The target is the pyocin activator protein PrtN from Pseudoalteromonas.

Target sequence: MTANSDGSKDMYMLAEDFETQLLRLYGSPVLSGENLSTALGYSSLDAFRQAIHRKTVPVPLYTMENRRGRYAYVKDVADFLATMSHKQP

Starting nanobody, numbered sequentially along its chain: QVQLQESGGGLVQAGGSLRLSCAASGTVSNIAIMGWYRQAPGKEREFVAAITAIGLTLYADSVKGRFTISRDNAKNTVYLQMNSLKPEDTAVYYCAVVVILGTGPPYEPYWGQGTQVTVSS

Folding the sequences together gives this model.
Amino acid sequence: MTANSDGSKDMYMLAEDFETQLLRLYGSPVLSGENLSTALGYSSLDAFRQAIHRKTVPVPLYTMENRRGRYAYVKDVADFLATMSHKQP
Amino acid sequence: QVQLQESGGGLVQAGGSLRLSCAASGTVSNIAIMGWYRQAPGKEREFVAAITAIGLTLYADSVKGRFTISRDNAKNTVYLQMNSLKPEDTAVYYCAVVVILGTGPPYEPYWGQGTQVTVSS
């Protein structure tokens, strides 16, 4: 099963680099709130909150017991950012 | 829905510089990442550089130290400053963006039509 090897290699290299940079920048394996909103590219926190309500945020979101808000893993954010051009016409 | 307009390509002597620009217009709201790819004749399209909304960058090894990517979020525009150009940099350069959508699929990639860069020896 090697049909996707060329594209898969490029995606792994991009995602790993982004994950490393995000970990260095935020110092945490999870993002939430404004940090998550801006890392994904939302123009405002309100736009991000609307996307949460409409379930259109492009990464998995989690809640934690006894804590408010939504969290995403840095790895998932990095994987999303790395998908920018993996499919072409 | 989204249109990308590249500019700044052309003919330059080896060792020279060019600055590419790409502006996104249309139904543009939230651009997660912008970047550049290139394709030389008879070769596959290859990654050049990318920049996220918060300014994180990634470069292909072949251009590190010579090319610099930047973006202006207010203008939805990405730039590629290309210095110390070599004949092997000759290619069509394509702008690419990933937009986060509010309806339908969660995100969508868009590509420009490309701009020719030719580096003569």

All structures and binding changes described here were computed by a model, not observed in experiments.

The first step combined I33N in CDR1 with I54F in CDR2 and ranked far below the starting design, which remained the reference. I33 had rested against the target's F18, L81 and M84, and I54 against its Y26, T38 and A39. The variant could not be placed reliably on the target. Burying a polar amide or accommodating a bulky ring may have been costly, but the effects could not be separated.

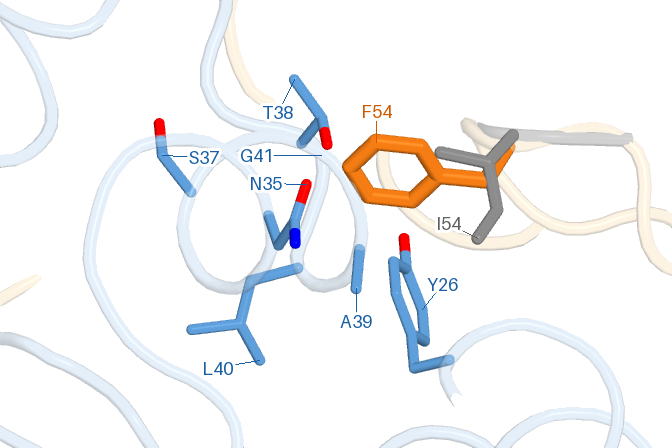
I54F overlaid on the earlier pose near target Y26, T38 and A39, with the old side chain gray, the new one orange and target residues blue. In every panel, a dashed line is a polar contact in that particular model; only those that persist from model to model count as bonds in the text.

G102L and P109R, both in CDR3, were together predicted to improve binding. G102 had only grazed the target, whereas leucine lay against target Y42, A47 and A51 and made a backbone hydrogen bond to T56. P109 had lacked a lasting contact, whereas arginine hydrogen-bonded to the backbone of target M84 and K87. Either gain could have outweighed the contacts lost in CDR1. Both mutations entered the reference.

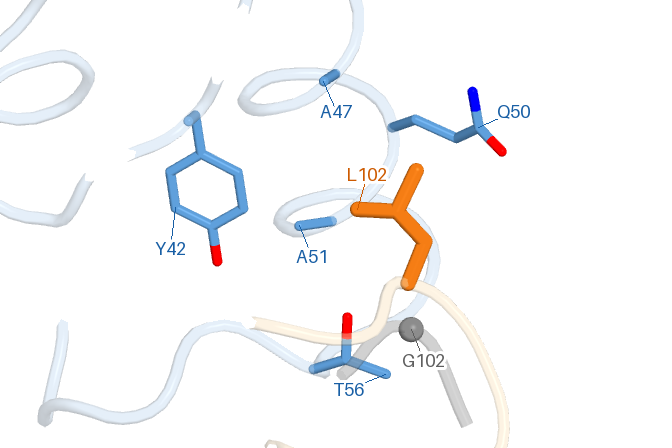
G102L beside target Y42, A47, A51 and T56.

With S29T in CDR1, A50Y and T57R in CDR2, and T103Q in CDR3, the nanobody scored below the reference. Y50 added a hydrogen bond to the backbone of target S85, and Q103 added one to target R54, while position 29 stayed peripheral. However, R57 lacked the backbone hydrogen bond that T57 had made to target Q21, and the binder's F47 lost touch with target S85. The new bonds apparently did not compensate.

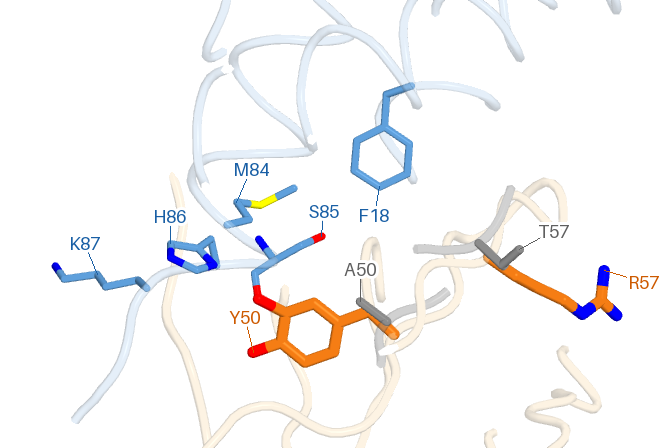
A50Y and T57R, with target F18, M84, S85 and H86.

The next step paired L56R in CDR2 with L102D, and the model judged the variant much less likely to bind. L56 had nestled among the target's F18, Q21 and L22, and L102 among its Y42, A47 and A51. No dependable binding pose emerged. Both mutations put a charge where leucine had covered a largely nonpolar surface, probably at a high cost in shedding water.

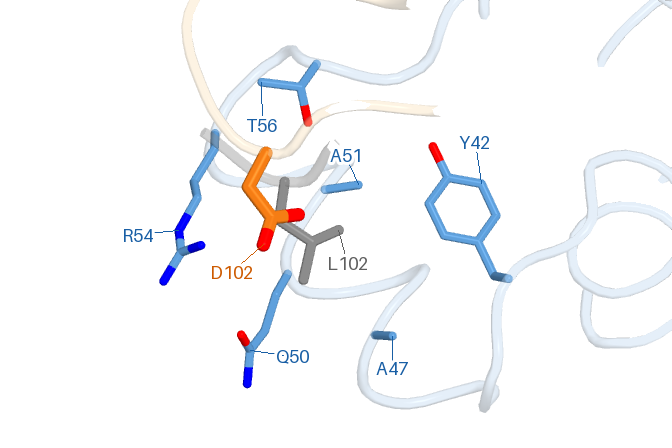
L102D near target Y42, A47, A51 and T56.

I54V alone left predicted binding essentially unchanged and was not adopted at this step. Valine kept the contacts with target T38 and A39 and exchanged Y26 for L25. This patch seemed to accept either branched hydrophobic side chain.

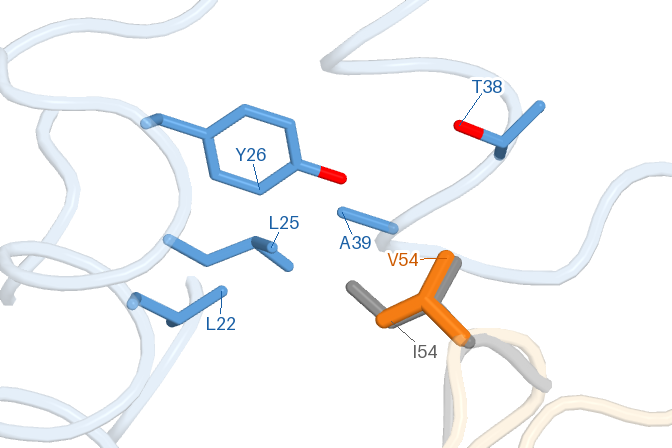
I54V among target L25, Y26, T38 and A39.

I31N in CDR1 and Y59W in CDR2 ranked much lower than the reference. I31 had only brushed target G41, and Y59 had no persistent partner on the target, yet the variant's placement became uncertain. The contacts did not explain this result, although the original residues may have supported the shapes of their loops.

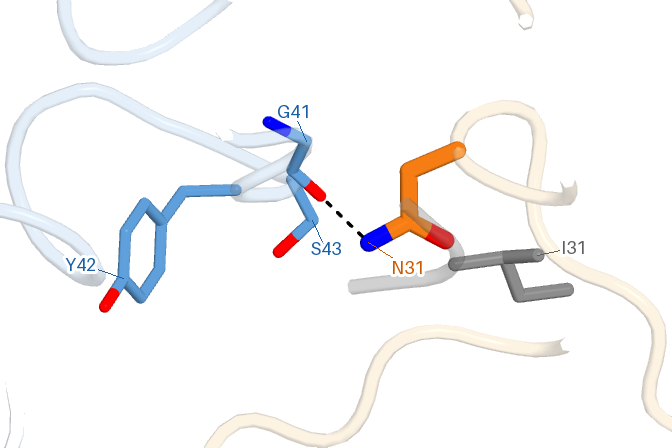
I31N near target G41, Y42 and S43.

The single mutation L102F was predicted to impair binding severely. Phenylalanine still met target Y42 and A47 but lost A51 and the backbone hydrogen bond to T56. Its CDR3 neighbors also let go, I100 of target P58 and T103 of target R54. Hydrophobicity alone was evidently insufficient, and the rigid ring probably displaced the loop.

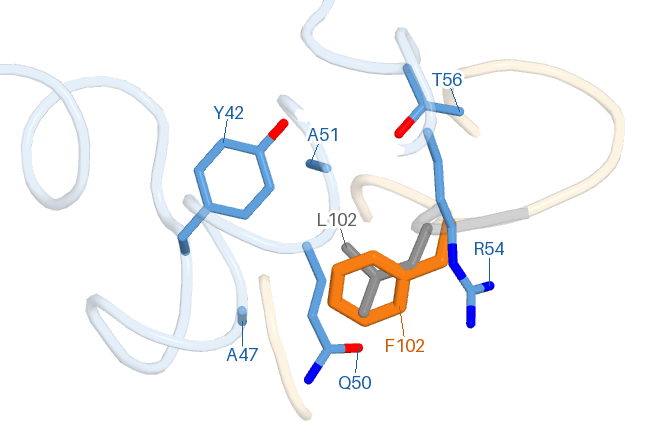
L102F beside target Y42, A47, A51 and T56.

R109W was inferior by the score. Tryptophan leaned against target M84 and Q88 but gave up arginine's hydrogen bonds to the backbone of M84 and K87. Carbonyl groups are often exposed at the end of a helix, as here, and arginine's long, flexible hydrogen-bond donor likely suited them better than a broad ring.

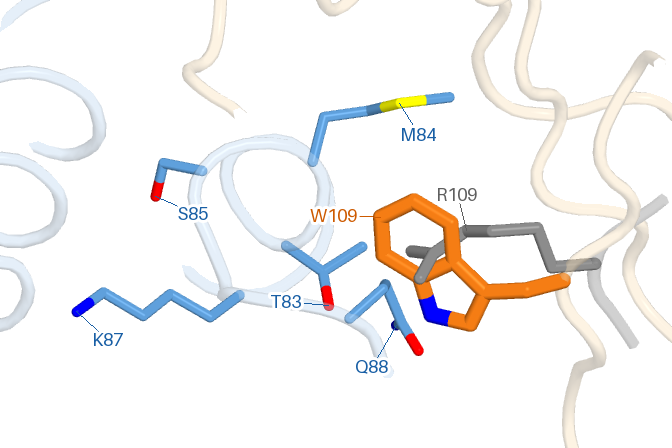
R109W near target M84, K87 and Q88.

V99R in CDR3 ranked higher and joined the reference. Neither valine nor arginine engaged the target consistently. Elsewhere, the binder's A32 and I33 gained contact with target M84, while N30, I33 and R109 lost their nonpolar contacts with target Y42, L81 and K87, respectively. This reshuffling offered no clear explanation, so the benefit may have been indirect.

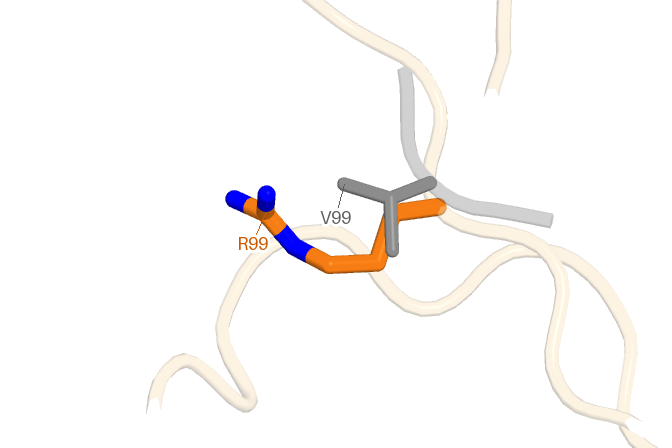
V99R, with no target residue near enough to be shown.

Combining L56T with R109Q gave a design that scored far below the reference. The shorter, more polar T56 of the binder retained target Q21 but no longer reached F18 or L22. Q109 merely skimmed target M84, without arginine's hydrogen bonds. Two separate footholds had weakened at once, and either could have driven the decline.

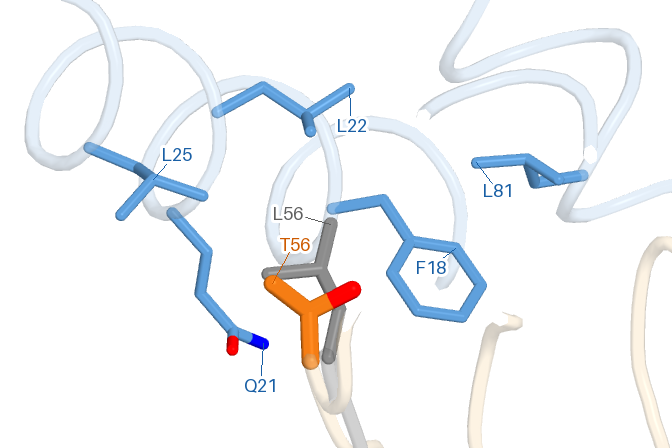
L56T facing target F18, Q21 and L22.

A32M in CDR1, A50S and I54T in CDR2, and V98M in CDR3 were jointly predicted to impair binding. M32 reached target L40, F80 and L81 in place of M84, S50 hydrogen-bonded to target S85, and M98 preserved valine's contact with M84. T54, however, held only target T38, losing Y26 and A39. Because the similarly sized valine had been tolerated there, threonine's polarity was a plausible liability, though it was not tested alone.

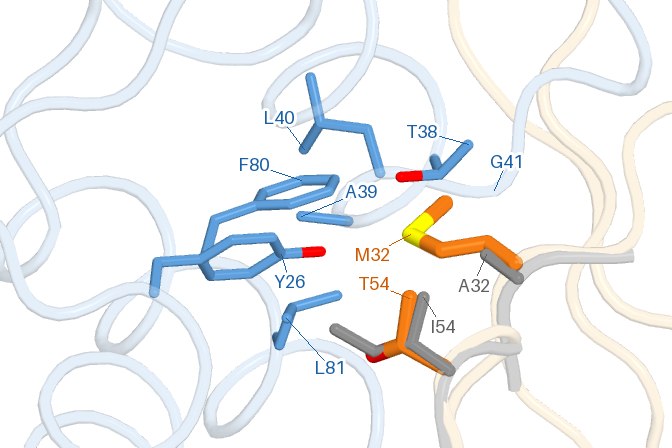
I54T and A32M near target T38, A39, L40, F80 and L81.

The following step introduced I33V, T52S in CDR2, and L101I and Y107D in CDR3, and proved far inferior by the score. Y107 had covered target F80 and M84, but aspartate found no stable partner. S52 lost threonine's contact with target F18 and scarcely reached L81. V33 made only glancing contacts, and position 101 remained marginal. Uncovering the target's hydrophobic surface was a likely cause, although no single mutation could be blamed.

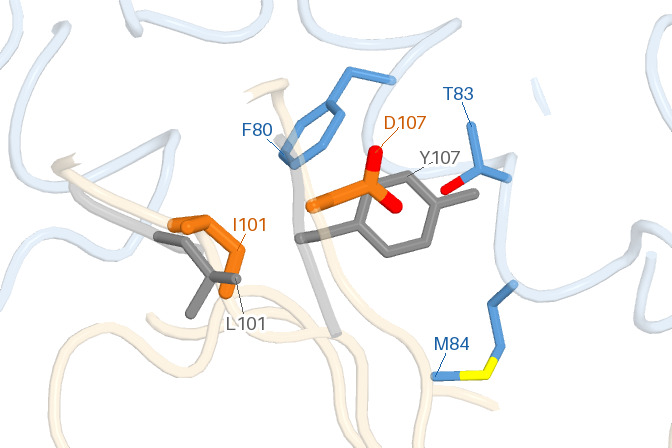
Y107D and L101I, with target F80, T83 and M84.

T52I by itself made the nanobody less likely to bind, by the model. Isoleucine touched the same target residues as threonine, F18 and L81. Nearby, the binder's I33 regained target L81 while A32 lost M84. These small shifts did not clearly account for the result, but the site may have been sized for threonine.

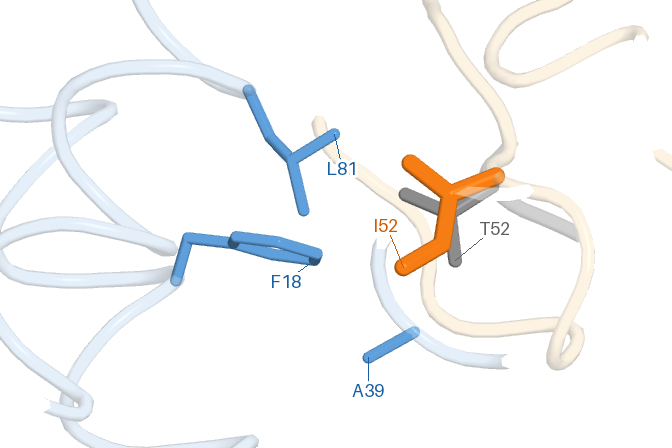
T52I beside target F18, A39 and L81.

T52A together with R109P ranked far lower. Alanine fell short of target F18 and hardly met L81. Proline, the starting residue at 109, cannot donate hydrogen bonds and lost those to target M84 and K87. The outcome was consistent with a preference for threonine and arginine at these positions, without showing which mattered more.

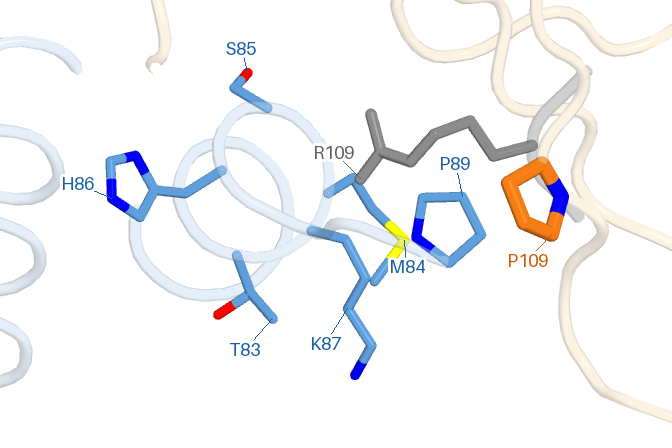
R109P near target M84, S85 and K87.

I33V, I54V, L58G in CDR2 and I100L in CDR3 scored above the reference, and all were carried forward. L100 kept target L40 and Y42 and exchanged P58 for G41 and F80, while the binder's I31 gained a backbone-to-backbone hydrogen bond with G41. V33 retained target S85 but not M84, and V54 again met L25, T38 and A39. G58 largely abandoned leucine's contacts with target L14, D17 and F18. Closer seating against the target's G41 loop may have outweighed those losses, but the gain belonged to the combination.

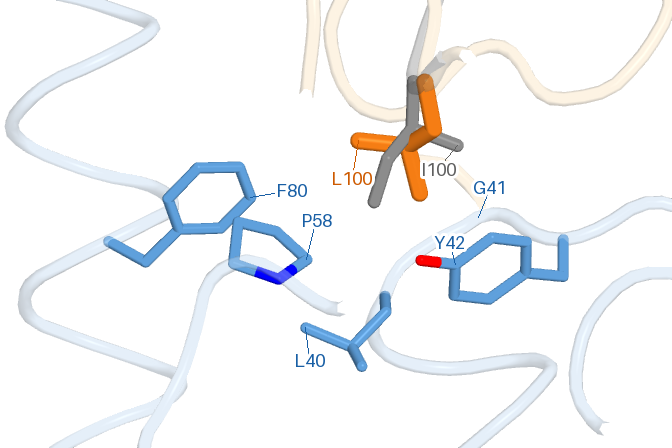
I100L among target L40, G41, Y42, P58 and F80.

A50Y with L102P was predicted to impair binding greatly. Y50 hydrogen-bonded to the backbone of target M84 and S85. P102, however, lost leucine's contacts with target Y42, A47 and Q50, along with its backbone hydrogen bond to T56, and the bond between binder I31 and target G41 also disappeared. Proline lacks a backbone NH and restricts loop shape, which made it a likely contributor, though Y50 may have shared the cost.

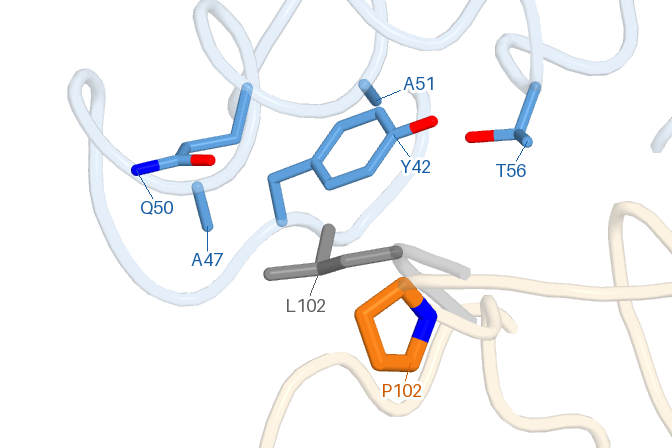
L102P near target Y42, A47, Q50 and T56.

The best design overall carried I33V, I54V, L58G, V99R, I100L, G102L and P109R. It ranked far above the starting nanobody, and its modelled interface was confident.

Final sequence: QVQLQESGGGLVQAGGSLRLSCAASGTVSNIAVMGWYRQAPGKEREFVAAITAVGLTGYADSVKGRFTISRDNAKNTVYLQMNSLKPEDTAVYYCAVVRLLLTGPPYERYWGQGTQVTVSS

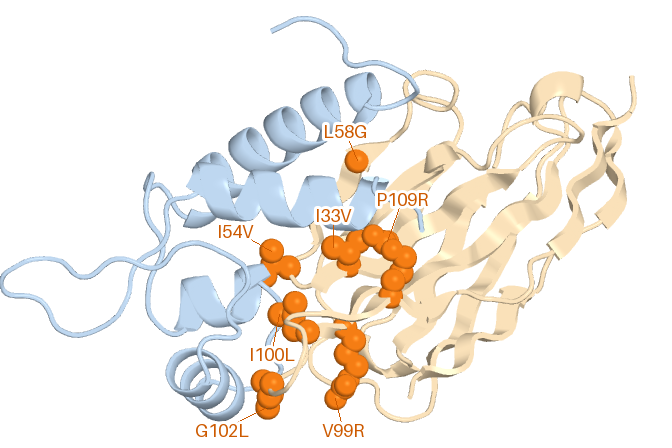
The final complex, with the target pale blue, the binder pale orange and the side chains that differ from the start as orange spheres.

Against this target, the predictions favored closely fitting hydrophobic side chains supported by backbone hydrogen bonds. In CDR3, they favored leucine at 102 against target Y42, A47 and Q50, and arginine at 109 toward the backbone around target M84. The best design also placed L100 against target L40, Y42 and F80, and Y107 over F80 and M84. R99 helped without a direct contact. In CDR2, the preferred residues were threonine at 52 against target F18 and L81, valine or isoleucine at 54 against T38 and A39, and leucine at 56 against F18 and L22. Backbone hydrogen bonds from binder I31, T57 and L102 to target G41, Q21 and T56, respectively, completed the fit.

The model disfavored aromatic replacements at 102 and 109 and isoleucine at 52, each tested alone. Designs that put charged or polar residues at 54, 56 or 102, aspartate at 107, proline at 102 or tyrosine at 50 also ranked lower, though always alongside other mutations.